User: Which surface of the Paraclostridium iron transporter FeoA does this antibody Fv cover?

Target: MSVNKLSIGSSGIVDYIFGENDFTRRLLALGCIEGTKITVKKIAPLGDPIIVNFRGFDIALRKKEAEYIKIK

Starting Fv: VH: QITLKESGPTLVKPTQTLTLTCSFSGFSLSTIYYAVGWIRQPPGKALEWLALIYNLFPDRHTTSLKTRLTISKDTSKNQVVLTMTNMDPVDTATYYCARLSYDPNSDDDPEMIWGQGTTVTVSS VL: ELVLTQPPSVSAAPGQKVTISCSGSSSDFESNYVSWYQQLPGTAPKLLIYDNNVRESGIPDRFSGSKSGTSATLGITGLQTGDEADYYCGTWDDDDDSYVFGGGTELTVL

Expert: It covers a largely nonpolar loop, Ala44 to Pro49, and nearby strands, bordered by Lys5, Lys42, Arg62 and Lys63. All structures and binding outcomes here are computed predictions, not measurements. Binder residues carry HC (heavy chain) or LC (light chain), numbered sequentially along each; unprefixed residues are FeoA's. Each candidate is compared with the reference, the best design so far.

User: With HC Leu100Val, HC Ser101Ile, LC Ser31Trp and LC Trp92Leu together, does binding stay the same?

Expert: Yes, predicted binding is similar. HC Val100 still meets Pro45 and Leu46, LC Leu92 trades Asp48 for Lys63, and LC Trp31 rests against Lys5 instead of hydrogen-bonding. Individual effects may cancel.

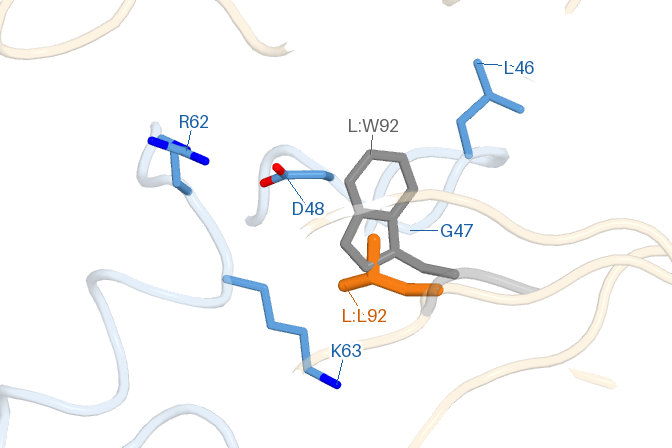
LC Trp92Leu near Gly47, Asp48 and Lys63, with the old side chain gray, the new orange and target residues blue. Throughout, dashed lines are the polar contacts of just the one model drawn; the text follows the consensus of the predictions, so the two can differ.

User: Is HC Leu100Trp bad news?

Expert: Yes, predicted binding falls. Both side chains contact Pro45 and Leu46, so the bulkier indole presumably fits this loop less well.

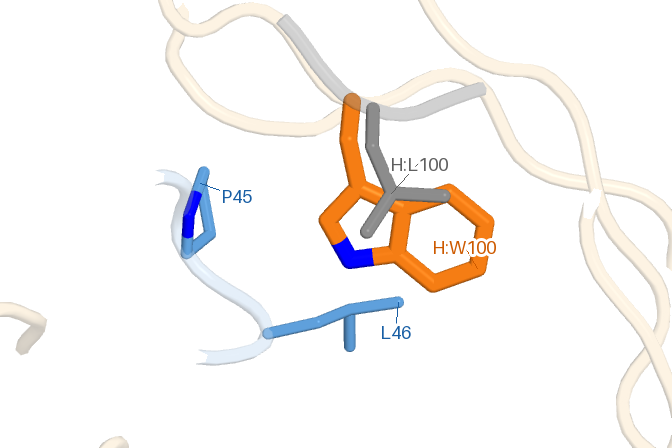
HC Leu100Trp beside Pro45 and Leu46.

User: What is the expected effect of LC Trp92Asn?

Expert: Essentially none is expected. This CDR-L3 position keeps Gly47 and loses Asp48, perhaps offset by new heavy-chain contacts with Lys42 and Pro45.

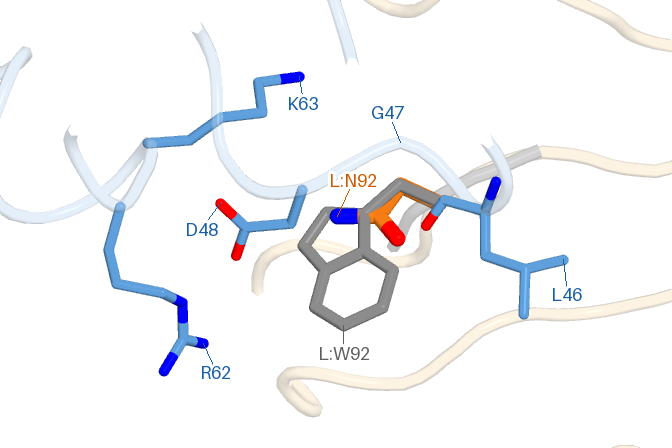
LC Trp92Asn near Gly47 and Asp48.

User: How does LC Asp94Phe look?

Expert: Very poor: predicted binding drops sharply. Phenylalanine cannot replace the aspartate's salt bridge to Lys63, a plausible cause, though no reliable pose emerges.

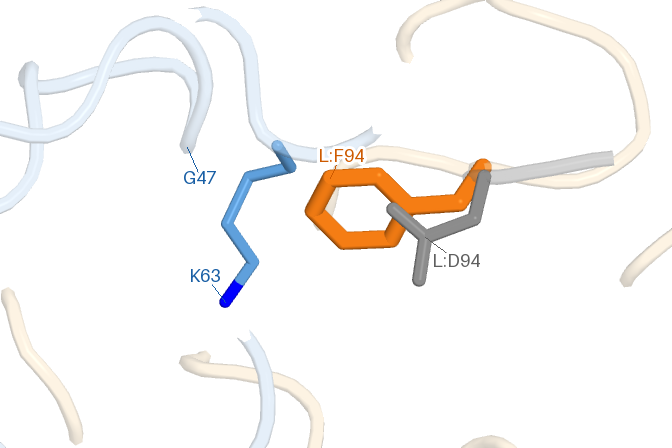
LC Asp94Phe with Gly47 and Lys63.

User: What's the verdict on HC Ser101Gly?

Expert: Unfavourable, with far weaker predicted binding and an uncertain pose. The serine only grazes Lys42 and Pro45, so glycine may act by loosening CDR-H3.

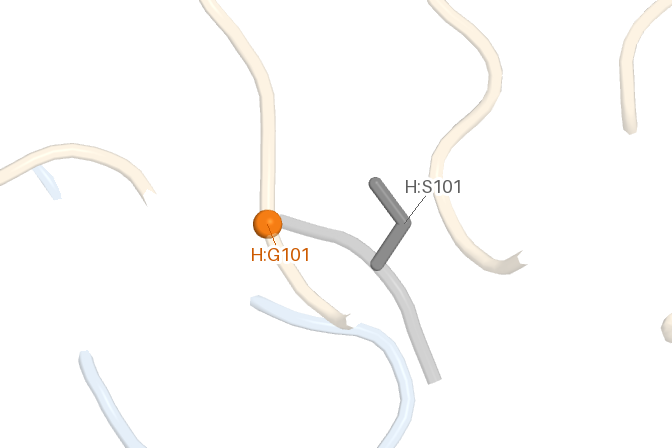
HC Ser101Gly, with no target residue close enough to draw.

User: I can only afford improvements. Does LC Asp97Lys qualify?

Expert: It doesn't; modelled binding goes down. The Arg62 salt bridge disappears and contact with Lys64 fades. A positive charge probably suits these basic neighbours poorly.

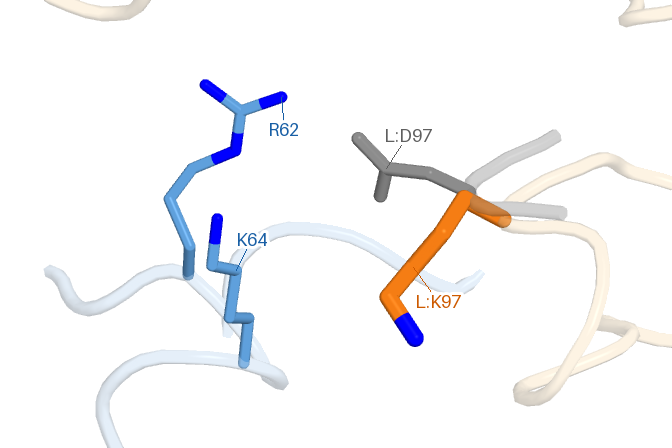
LC Asp97Lys with Arg62 and Lys64.

User: If HC Ser101Asn is the only difference, is binding unchanged?

Expert: No, it is predicted to increase, making this the reference. Asparagine also just brushes Lys42 and Pro45, but HC Met112 now reaches Pro45, suggesting an indirect effect on loop shape.

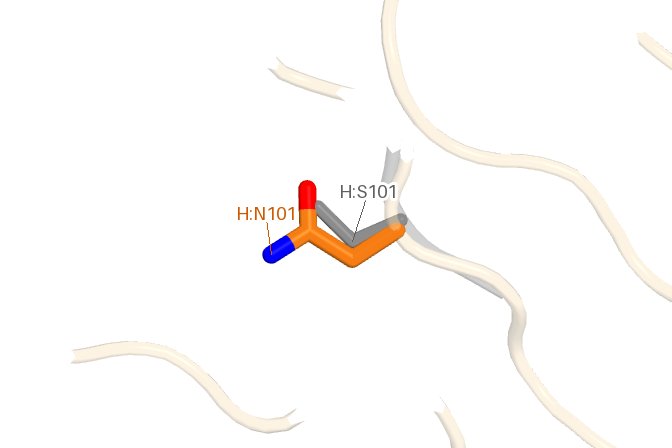
Close-up of HC Ser101Asn alone.

User: Does HC Arg60Asp hurt?

Expert: It neither hurts nor helps predicted binding. This CDR-H2 position loses a salt bridge to Asp48 but escapes the like charge of Arg62, changes that may balance.

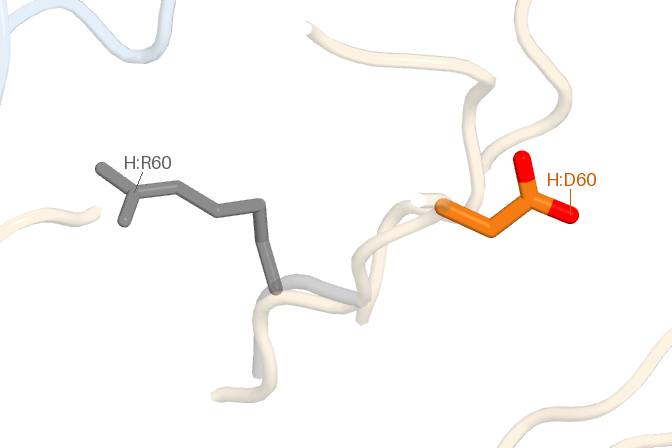
HC Arg60Asp, with the old binder laid onto the new pose.

User: What should I expect from HC Asn101Ile?

Expert: Expect enhanced binding; this becomes the reference. Isoleucine adds only a glancing contact with Ala44. Elsewhere, LC Ser35 gains a hydrogen bond to the Pro45 backbone and HC Leu56 meets Arg62, so the benefit may again be indirect.

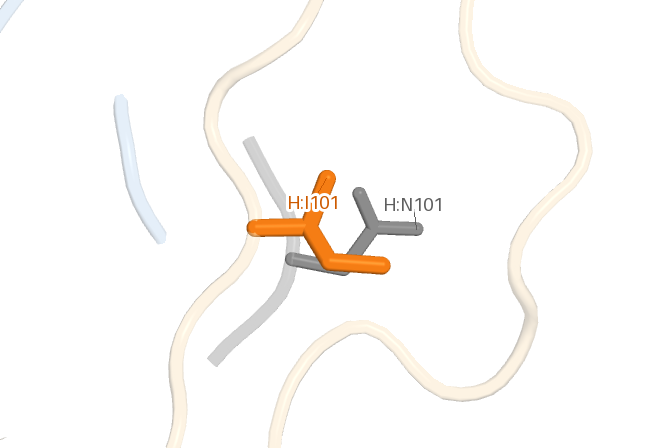
Close-up of HC Asn101Ile alone.

User: How does LC Ser31Gly look for binding?

Expert: Poor; computed binding deteriorates. A faint Lys5 contact goes, as does heavy-chain packing at Arg62 and Leu46. Extra flexibility in CDR-L1 might be responsible.

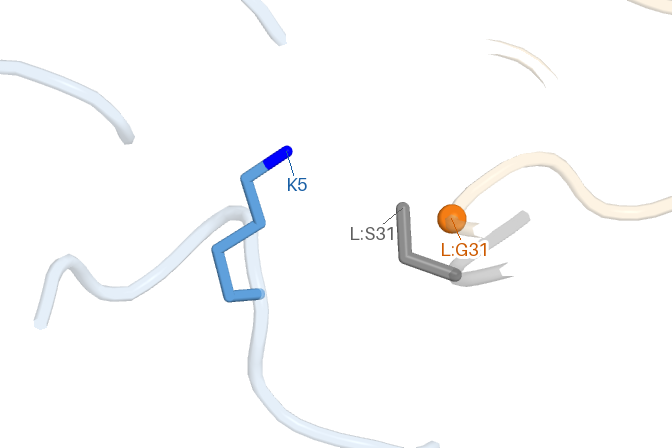
LC Ser31Gly near Lys5.

User: And the verdict on HC Leu52Tyr, HC Asp103Tyr, HC Met112Asn and LC Asp94Gln together?

Expert: Strongly unfavourable in the prediction, with no dependable pose. In the reference, HC Leu52 and HC Met112 lie against Leu46, HC Asp103 skims Lys42, and LC Asp94 pairs with Lys5 and Lys63. Disturbed packing or lost charge could each matter; no replacement is isolated.

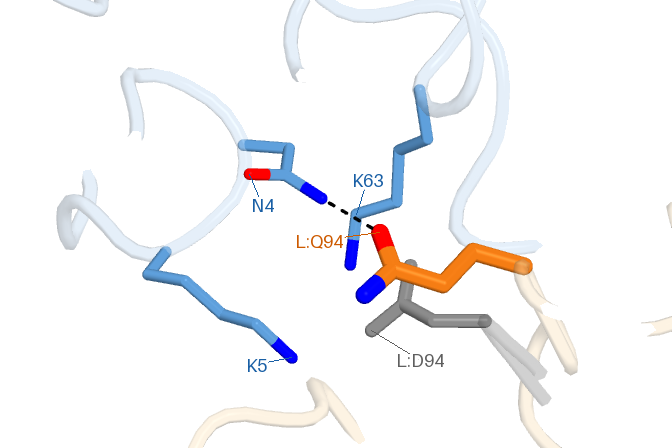
LC Asp94Gln with Asn4, Lys5 and Lys63.

User: Does HC Thr31Asn qualify as an improvement?

Expert: It doesn't; predicted binding is flat. Neither residue at this CDR-H1 position holds a steady contact with FeoA, which probably explains the tolerance.

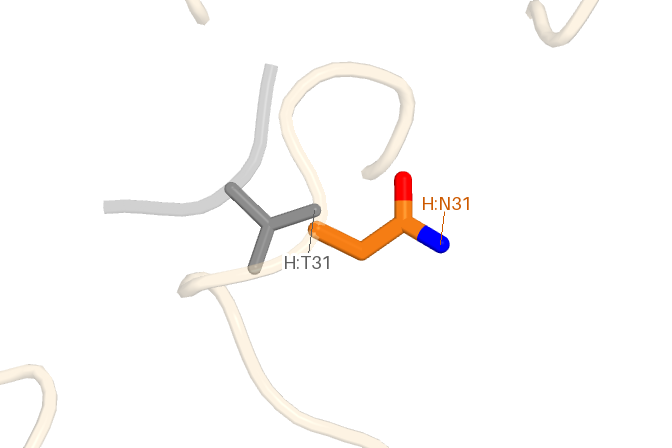
Close-up of HC Thr31Asn alone.

User: Would binding stay level with HC Ile32Pro, HC Tyr54Asp, HC Leu56Ile and LC Ser31Asp?

Expert: Yes, roughly, as modelled, though the pose shifts. HC Tyr54's hydrogen bonds to Asp48 and Arg62 vanish, HC Ile56 meets Ala60 instead of Arg62, and LC Asp31 takes over a Lys5 salt bridge from LC Asp28. HC position 32 has no steady contact either way. The reference stays.

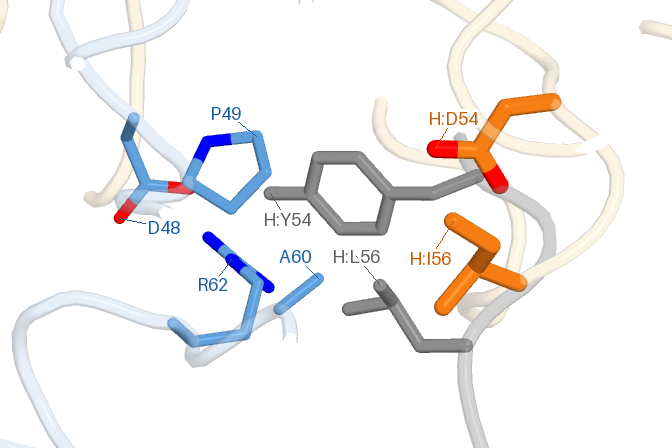
HC Tyr54Asp and HC Leu56Ile with Asp48, Pro49, Ala60 and Arg62.

User: Is HC Tyr33His bad for binding?

Expert: Yes, according to the prediction. The CDR-H1 tyrosine lies against Ile51 and Ala60, whereas histidine keeps no steady contact. Its smaller, more polar ring probably covers this nonpolar patch less well.

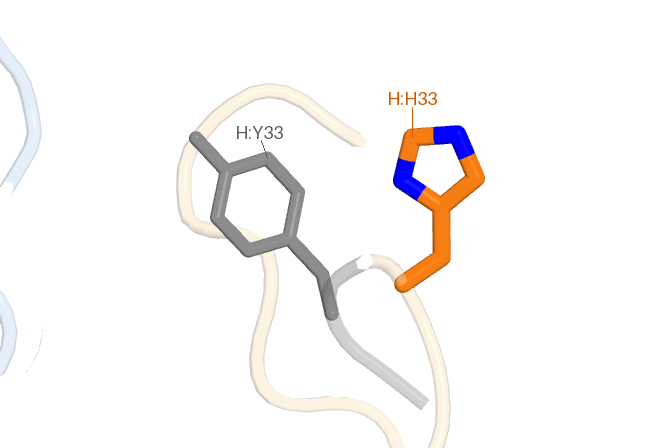
HC Tyr33His, with the old binder superimposed on the new pose.

User: What is expected from HC Phe57Tyr, HC His61Asn, HC Ile101Asn and HC Glu111Asp together?

Expert: Stronger binding is expected, and all four carry forward into the reference. HC Tyr57 stays against Arg26, HC Asn61 newly brushes Arg62, and the shorter HC Asp111 keeps the Lys42 salt bridge while adding Pro45. HC Ile32 and HC Tyr33 also engage Asp58. No single replacement earns the credit, and the return to HC Asn101, still only skimming FeoA, reverses a step that helps on its own.

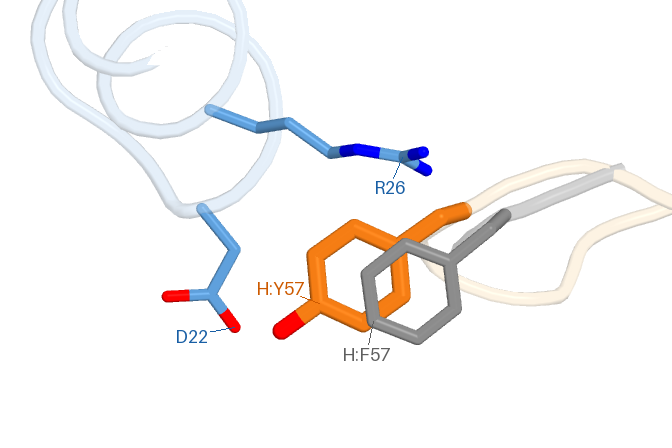
HC Phe57Tyr with Asp22 and Arg26.

User: How does LC Trp92Asn look on this reference?

Expert: Very poor; predicted binding falls steeply. Tryptophan here spans Gly47, Asp48 and Lys63. Asparagine instead hydrogen-bonds to the Leu46 backbone, and CDR-H2 loses contacts. The same replacement is neutral in the starting design, so the ring's value apparently depends on the surrounding interface.

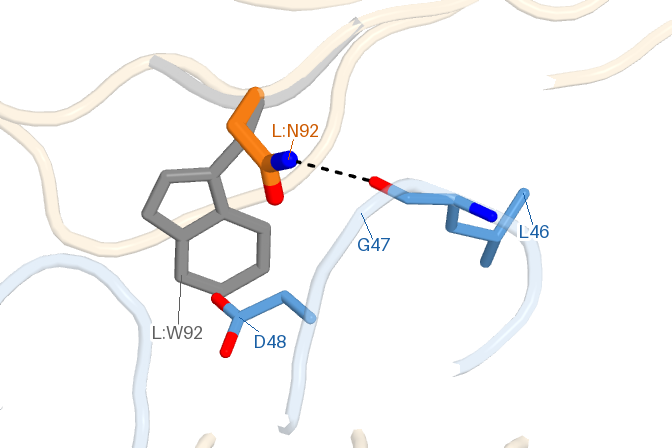
LC Trp92Asn near Leu46, Gly47 and Asp48, with the old binder laid onto the new pose.

User: What's the verdict on HC Ile32Pro alone?

Expert: Unfavourable, with weaker predicted binding. Isoleucine now lies along Asp58, Ile59 and Ala60. Proline loses these contacts, and HC Tyr33 lets go of Asp58. The earlier proline-containing candidate may be spared because it has no such packing to lose.

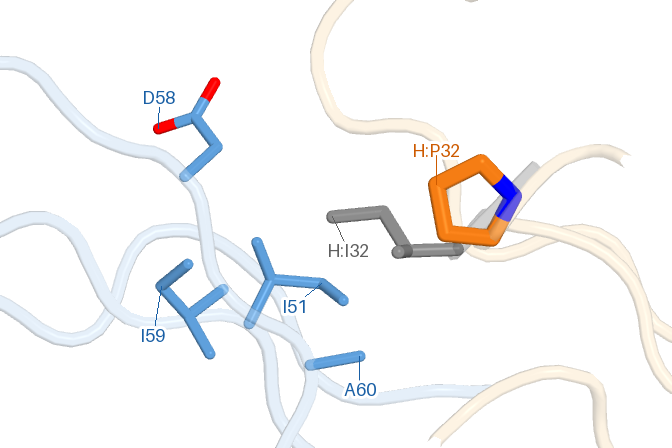
HC Ile32Pro with Ile51, Asp58, Ile59 and Ala60.

User: Does HC Tyr57Gln earn a place in my budget?

Expert: It doesn't; computed binding is about level. Glutamine leaves Arg26 and merely grazes Ile59, suggesting that the aromatic contact is dispensable.

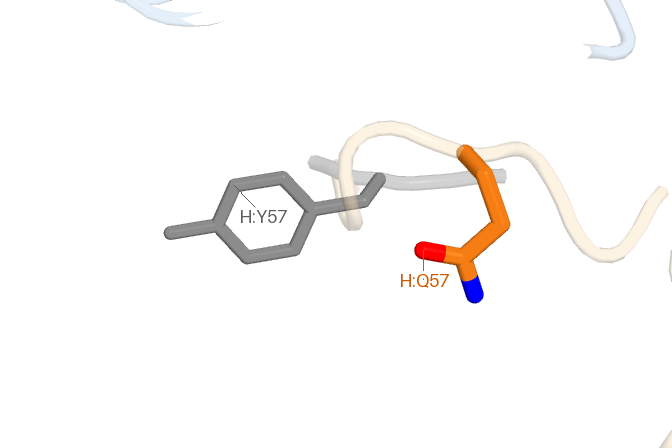
HC Tyr57Gln, with the old binder overlaid on the new pose.

User: Which design is best overall?

Expert: The one carrying HC Phe57Tyr, HC His61Asn, HC Ser101Asn and HC Glu111Asp relative to the start. Its predicted binding is far better, with a confidently modelled interface.

Its sequence: VH: QITLKESGPTLVKPTQTLTLTCSFSGFSLSTIYYAVGWIRQPPGKALEWLALIYNLYPDRNTTSLKTRLTISKDTSKNQVVLTMTNMDPVDTATYYCARLNYDPNSDDDPDMIWGQGTTVTVSS VL: ELVLTQPPSVSAAPGQKVTISCSGSSSDFESNYVSWYQQLPGTAPKLLIYDNNVRESGIPDRFSGSKSGTSATLGITGLQTGDEADYYCGTWDDDDDSYVFGGGTELTVL

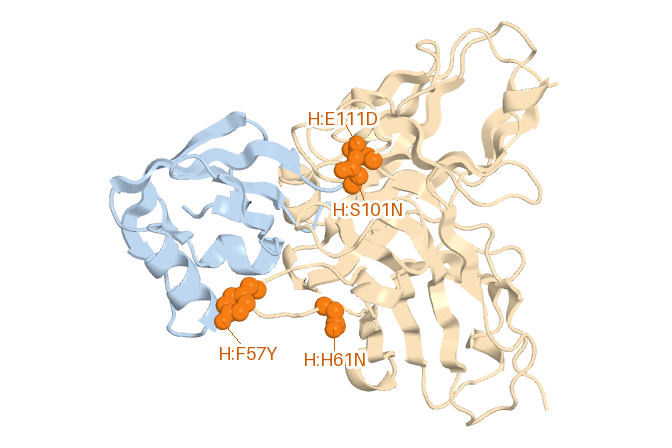
The whole final complex, with FeoA pale blue, the binder pale orange and side chains differing from the start as orange spheres.

User: What does FeoA want from a binder?

Expert: The predictions favour a snug nonpolar centre with acidic edges. HC Leu52, HC Leu100 and LC Tyr99 surround Leu46, while LC Trp92 supplies a broad ring that the best design depends on. Hydrophobic HC Ile32 and aromatic HC Tyr33 cover the strands. Carboxylates at LC 94, LC 97 and HC 111 meet Lys5 and Lys63, Arg62, and Lys42, respectively. At HC 101, asparagine or isoleucine is preferred to serine despite minimal contact.

They argue against removing the acids at LC 94 and LC 97, tryptophan at HC 100, histidine at HC 33, proline at an engaged HC 32, and glycine at HC 101 or LC 31. A replacement tolerated in one design needs rechecking once its surroundings change.